Engineer: The binder covers a mostly helical surface, with an adjoining loop, on a DUF86 domain-containing protein from Saprospirales.

The target sequence is MKEKPPDKARLQHIRDAIEEVESYVEGIDLAFFEKDSKTRFASIKQLEIVGEAVYHLTNELKEKYPEVEWKAIAGLRHILVHDYYEIQNDILWRIIQVHVPVFKGQILRVILEIED

The starting design, a 72-residue minibinder, is MSEEEREERARITVEINEVLEEALRMLANGVSVEEIERFLEELAEAHGSDEFDDGMSPVLMIIRDEAELMAQ

Predicted starting complex, target first:
Amino acid sequence: MKEKPPDKARLQHIRDAIEEVESYVEGIDLAFFEKDSKTRFASIKQLEIVGEAVYHLTNELKEKYPEVEWKAIAGLRHILVHDYYEIQNDILWRIIQVHVPVFKGQILRVILEIED
Amino acid sequence: MSEEEREERARITVEINEVLEEALRMLANGVSVEEIERFLEELAEAHGSDEFDDGMSPVLMIIRDEAELMAQ
């Protein structure tokens, strides 16, 4: 039996991390997000996990899906919204509200297509 | 990951966030998205690190979002 490809497992981890972020922000607004550091730090950590997993996906996979902004998503592993600047919590919030759902849909499609 | 690799990544992460702050200031001062994109490309080329270059992509993504909001 061949081992599962590393890409498939990483894609599933990416999906799980995105779902964690979604659960953290479900039912809250920007004002609460700006005040609740636990939610912000948890979201940042999950986005770092997403970016790291994307970074380790093979170039072969990424080349099959050139419509996905792989570099931008991988680069999230470096985005800090707290330590060095008076943070644009609204920018982090916008990433979560606008870009994450788009990427989730793309990842779910990729997972379905590689299962065959 | 070695302690040295972790420290280097942390240093690159600080650098990327400093670039984000500068790019946001440039945008707020009326610098065009196209000029900011060129600035980021030149920084990535000069730095030479793949990890730093990766960080320029989400910086540009954020700048484009902010520029769009300013235009509304």

How do they meet?

Analyst: Binder helix 1 lies along target His78 and the loop at Tyr85, while helix 3 runs from target Lys71 to Arg94 and His99. Every structure and binding effect here is computed, not measured.

Engineer: The first trial changes binder Asn17 to Gln. What happens?

Analyst: It is predicted to boost binding. Gln keeps Asn's contact with target Tyr85 and its hydrogen bond to the His78 backbone, and adds one to the Val81 backbone. Binder Leu20 also gains target Ile79 and Tyr85. The longer side chain probably fits this loop better. This becomes the parent, the best design so far, on which trials build.

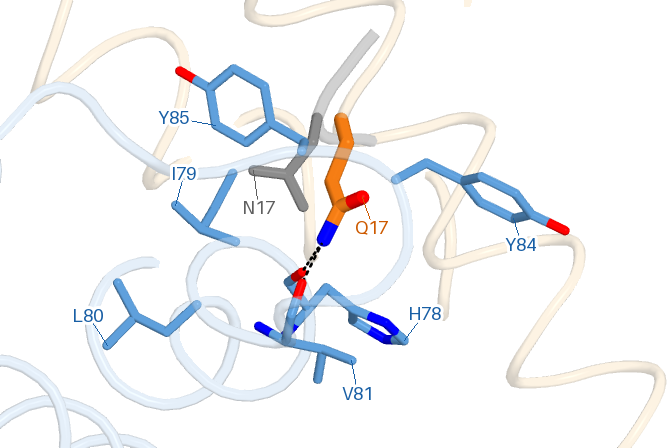
Binder Asn17 to Gln near target His78, Val81 and Tyr85, with the old side chain gray, the new one orange and target residues blue. Dashes in these pictures mark polar contacts in a single prediction; only those that persist from model to model count as bonds in the text.

Engineer: What about Thr13 to Val, Asp53 to Asn and Met61 to Phe?

Analyst: Predicted affinity is much lower. Val lacks the hydroxyl that bonds Thr13 to target His78, and neutral Asn gives up the salt bridge to target Lys71. Phe extends Met's contact with target His99 to Glu69 and Ala72. The lost polar pairs may be responsible, but neither is tested alone.

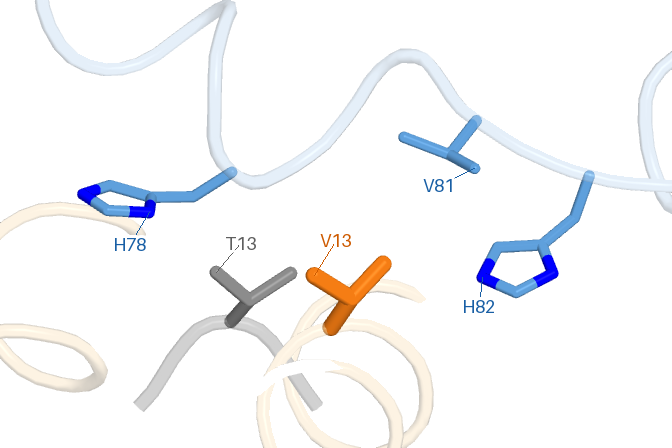
Binder Thr13 to Val, with target His78, Val81 and His82.

Engineer: And Val14 to Ala, Asp65 to Pro and Glu66 to Val?

Analyst: They are predicted to destabilize the complex severely, leaving no reliable binding arrangement. In the parent, Val14 touches target Tyr84, Asp65 hydrogen-bonds to target His99, and Glu66 pairs with target Arg94. Proline, lacking a backbone NH, could also disrupt helix 3.

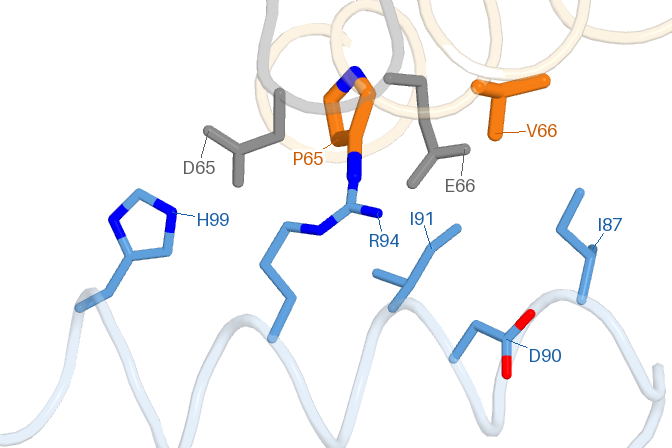
Binder Glu66 to Val and Asp65 to Pro, with target Ile91, Arg94 and His99.

Engineer: How does Asp54 to Phe fare?

Analyst: It is predicted to bind more weakly. Asp only grazes the target, whereas the ring rests against target Tyr55, Lys71 and Ala74. However, helix 1 loses contacts with target Val81 and Tyr84, suggesting that bulk on helix 3 shifts the whole binder.

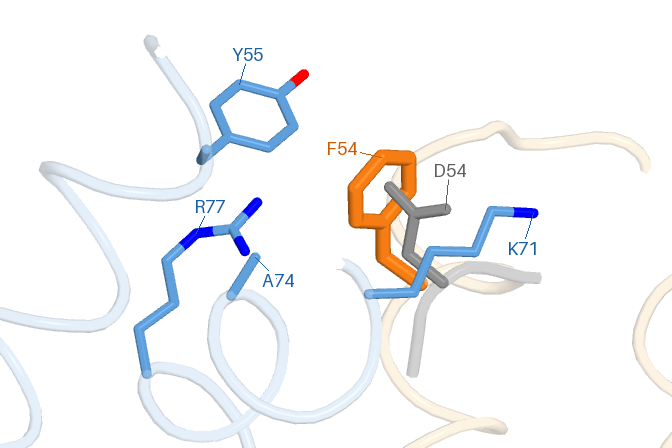
Binder Asp54 to Phe, with target Tyr55, Lys71, Ala74 and Arg77.

Engineer: Suppose we take Asp54 to Glu, Met61 to Thr and Leu69 to Asp.

Analyst: That is predicted to diminish binding sharply. Glu54 gains a salt bridge to target Arg77, Thr61 still meets target His99, and Asp69 replaces Leu's nonpolar contact with target Arg94 with a salt bridge. Yet the same helix 1 contacts disappear. The new charge pairs apparently cannot offset a poorer fit.

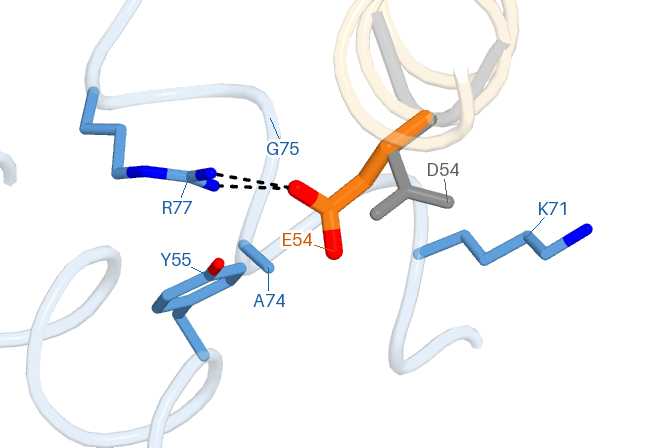
Binder Asp54 to Glu, with target Lys71, Ala74 and Arg77.

Engineer: What does Val59 to Thr do?

Analyst: Predicted affinity is essentially unchanged. These similarly shaped side chains both just brush target Ile79, so the hydroxyl probably has little to gain or disturb. The parent stays.

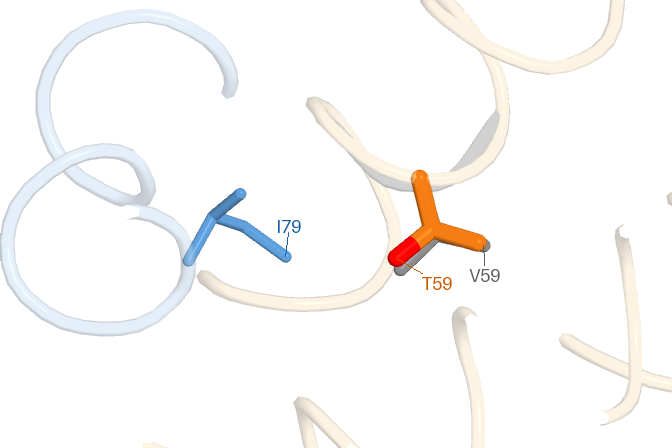
Binder Val59 to Thr, with target Ile79.

Engineer: And Asp65 to Ile?

Analyst: The design is predicted to bind more weakly. Ile adds greasy contacts with target Ile91 and Ile95 but cannot keep Asp's hydrogen bond to His99, and helix 1 again loses contacts with target Val81 and Tyr84. In this parent, the trade seems unfavorable.

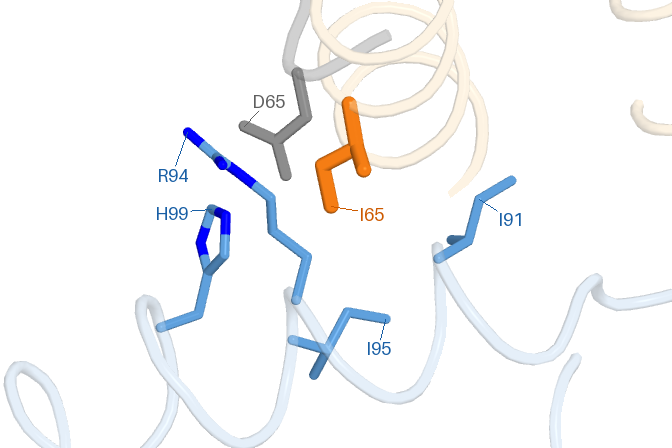
Binder Asp65 to Ile, with target Ile91, Arg94, Ile95 and His99.

Engineer: What comes of Thr13 to Glu, Glu51 to Arg and Pro58 to Arg?

Analyst: Predicted affinity falls steeply, and the binder finds no convincing placement. Thr13 and Glu51 both hydrogen-bond to target His78 in the parent, and Arg51 would face target Arg77 with repulsion in place of a salt bridge. Pro58 nestles against target Ala72, Gly75 and Ile79, probably too tight a spot for Arg.

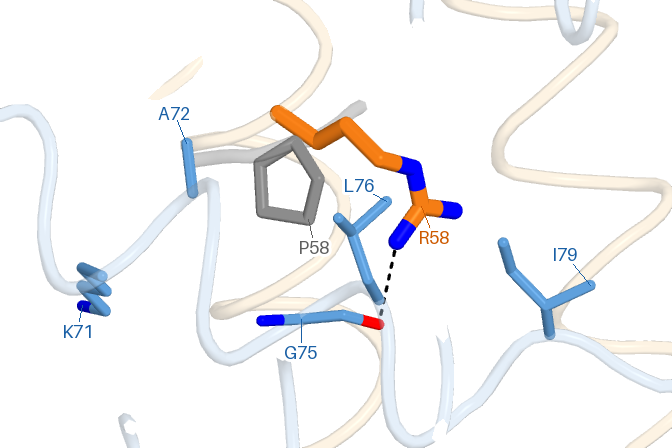
Binder Pro58 to Arg, with target Ala72, Gly75 and Ile79.

Engineer: How about Leu24 to Lys?

Analyst: It is predicted to diminish binding. Leu lies against target Ile91, while Lys merely skims Gln88, and binder Leu20 and Glu21 lose target Tyr85. Helix 3 gains salt bridges to target Arg94, but the nonpolar contact appears to matter more.

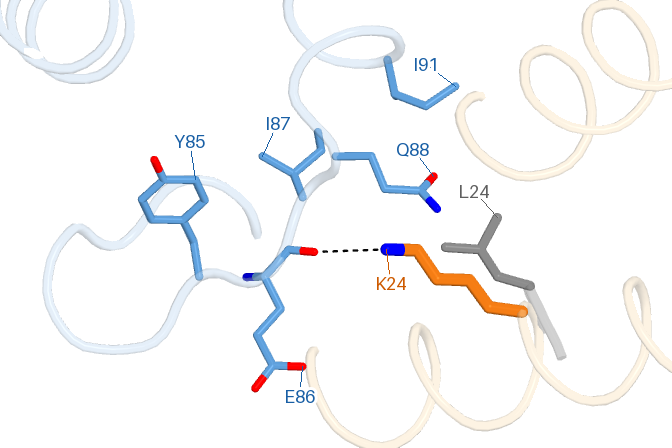
Binder Leu24 to Lys, with target Tyr85, Gln88 and Ile91.

Engineer: Now consider Glu51 to Gln, Pro58 to Ala and Met61 to Phe.

Analyst: Together they are predicted to stabilize the complex. Gln51 trades the salt bridge to target Arg77 for a hydrogen bond and adds target Tyr55. Ala58 stays against target Ala72 and Gly75, touching Leu76 instead of Ile79, and may suit the helix better than proline. Phe61 adds target Ala72 to His99. All three enter the parent, with no single change earning the credit, though Phe61 evidently need not be harmful.

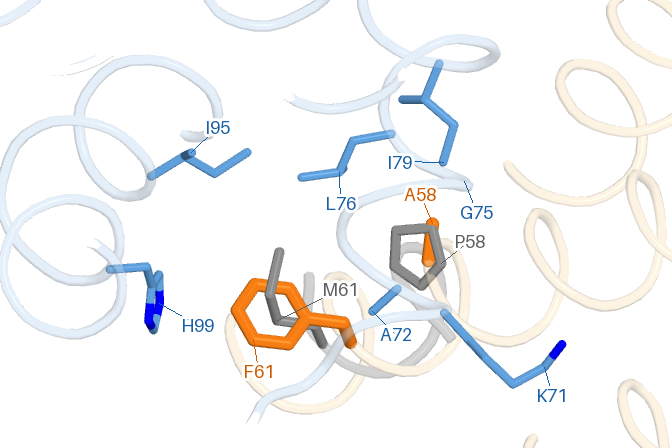
Binder Pro58 to Ala and Met61 to Phe, with target Ala72, Gly75, Leu76 and His99.

Engineer: What about Gln17 to Glu, Leu24 to Val and Glu66 to Met?

Analyst: Predicted affinity is lower. Glu17 moves its hydrogen bonding from the target's His78 backbone to Val81 and His82. Val24 loses even Leu's faint touch on target Gln88, and Met66 keeps target Ile91 but drops the Arg94 salt bridge. Their separate effects are unclear.

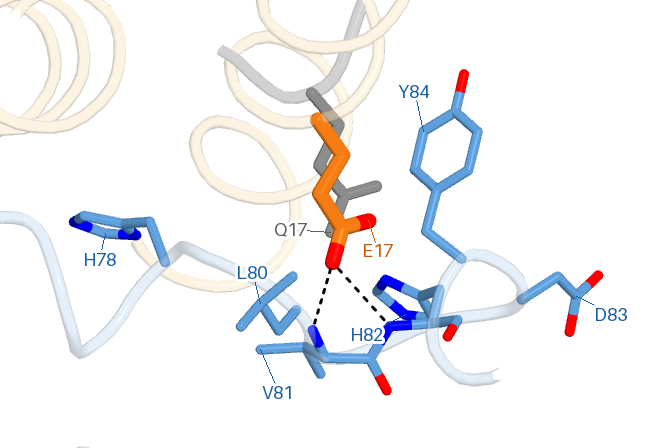
Binder Gln17 to Glu, with target His78, Val81, His82 and Tyr84.

Engineer: And Gly55 to Leu, Ile62 to Lys and Leu69 to Ile?

Analyst: The design is predicted to bind far more weakly, with no dependable docked structure. Ile62 sits against target Ile79 and Ile91, where burying a charge is likely costly. Leu may crowd target Gly75, which binder Gly55 only just reaches, and Ile69 could alter Leu's contact with target Arg94.

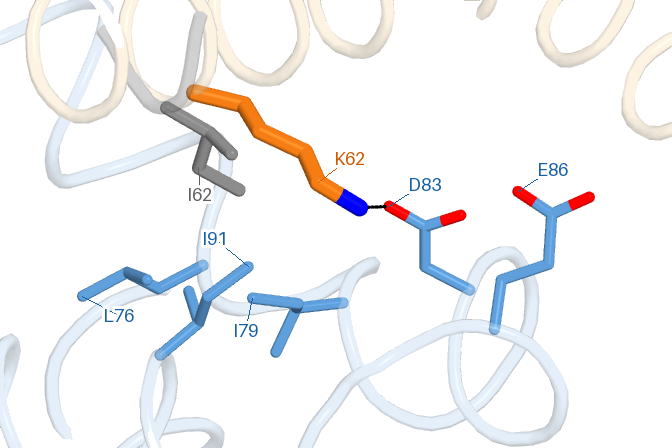
Binder Ile62 to Lys, with target Leu76, Ile79 and Ile91.

Engineer: What happens with Glu66 to Lys?

Analyst: Predicted binding stays about level. Glu pairs with target Arg94 but sits near negative Asp90, while Lys pairs with Asp90 instead. With both charges on offer, the exchange seems even, and the parent is retained.

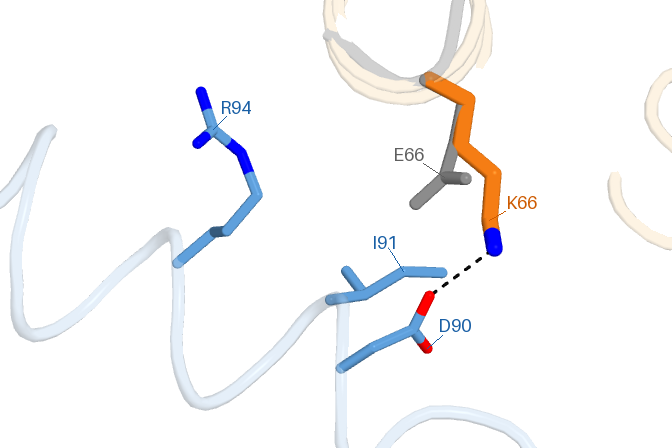
Binder Glu66 to Lys, with target Asp90, Ile91 and Arg94.

Engineer: How do Ile16 to Val, Asp54 to Gln and Ile62 to Asn fare?

Analyst: They are predicted to destabilize the complex. Val16 keeps target His78 but loses Ile79. Gln54 exchanges a salt bridge with target Lys71 for a hydrogen bond to Arg77. Asn62 hardly reaches target Ile79 and Ile91, again hinting that this patch prefers a hydrophobic partner.

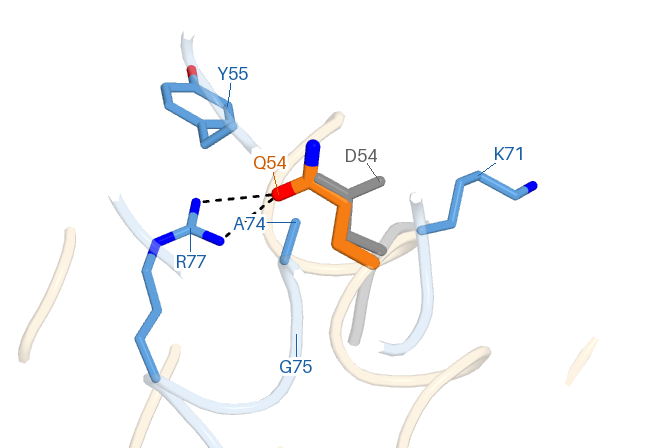
Binder Asp54 to Gln, with target Tyr55, Lys71, Ala74 and Arg77.

Engineer: What about Arg9 to Phe, Ile16 to Val and Asp65 to Ile?

Analyst: This design is predicted to bind more tightly and becomes the parent. Arg9 pairs with target Glu52 but sits near positive Arg77, whereas Phe lies across target Arg77, His78 and Val81, plausibly replacing repulsion with close packing. Val16 again keeps only target His78. Ile65 trades polar bonds to target Arg94 and His99 for contacts with Ile91, Arg94 and Ile95. Since Ile65 alone lowers predicted affinity in the earlier parent, either Phe9 and Val16 outweigh it or its new surroundings suit it.

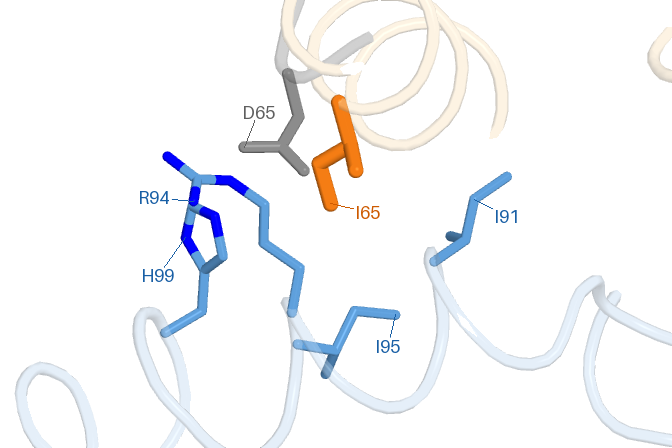
Binder Asp65 to Ile, with target Ile91, Arg94, Ile95 and His99.

Engineer: And Ile12 to Val, Gln17 to Met and Glu66 to Arg?

Analyst: Predicted affinity hardly moves, so the parent stands. Val12 still touches target His78. Met17 gives up Gln's backbone hydrogen bonds and leans on target Ile79, while Arg66, replacing a loosely engaged Glu, pairs with target Asp90. Gains and losses may cancel, or length at position 17 may matter as much as polarity.

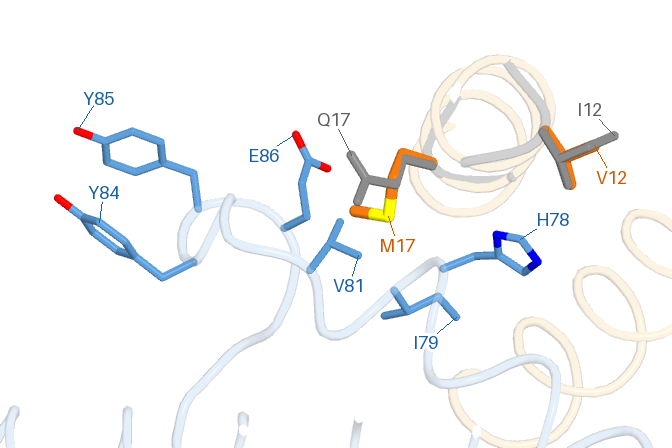
Binder Gln17 to Met and Ile12 to Val, with target His78, Ile79 and Tyr85.

Engineer: What do Glu21 to Asp, Phe61 to Met and Glu66 to Gln do?

Analyst: They leave predicted binding much the same and are not kept. Asp21 turns a glancing contact with target Tyr84 into a hydrogen bond but approaches negative Glu86. Met61 retains target Ala72 and His99 while losing Leu76 and Ile95, and Gln66 settles against target Ile91. These effects may balance.

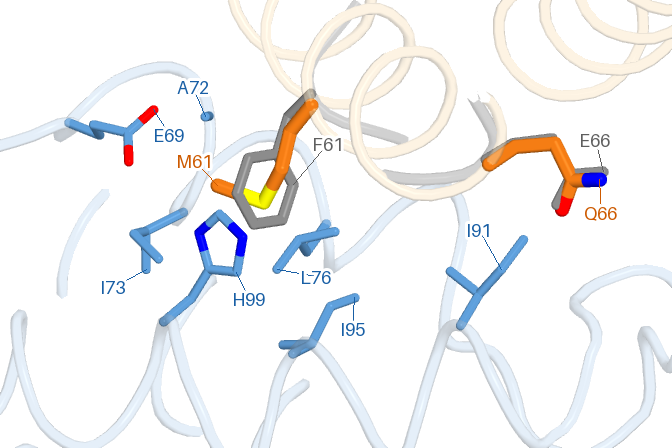
Binder Phe61 to Met and Glu66 to Gln, with target Ala72, Leu76, Ile91, Ile95 and His99.

Engineer: Which design is best overall?

Analyst: The one carrying Phe9, Val16, Gln17, Gln51, Ala58, Phe61 and Ile65. It is predicted to bind far more tightly than the start, with a confidently modelled interface.

Its sequence is MSEEEREEFARITVEVQEVLEEALRMLANGVSVEEIERFLEELAEAHGSDQFDDGMSAVLFIIRIEAELMAQ

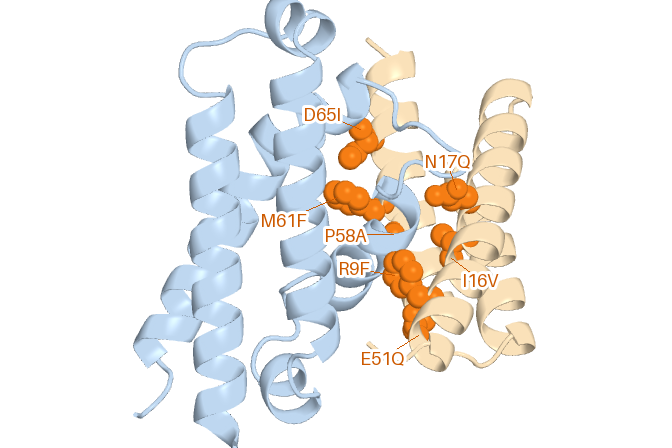
The final complex, with the target pale blue, the binder pale orange and side chains that differ from the start as orange spheres.

Engineer: So what does this target want from a binder?

Analyst: The predictions favor surrounding target His78 with nonpolar side chains at binder positions 9, 12 and 16, plus hydrogen bonds from Thr13 and Gln51. They favor Gln17 reaching the target's loop backbone, with Leu20 and Leu24 beside Tyr85. On helix 3, they favor a small residue at 58 against target Gly75, hydrophobic residues at 61 and 62 over target Leu76, Ile91 and Ile95, and Asp53 facing target Lys71. Ile at 65 depends on context, while 66 tolerates either charge and 59 accepts Thr.

They disfavor a bulky ring at 54 and Lys at 24. Less certainly, because these come in combined changes, they argue against polar residues at 62, Arg at 51 or 58, and proline at 65. Extra contacts at one position are not enough if the other helix loses its fit.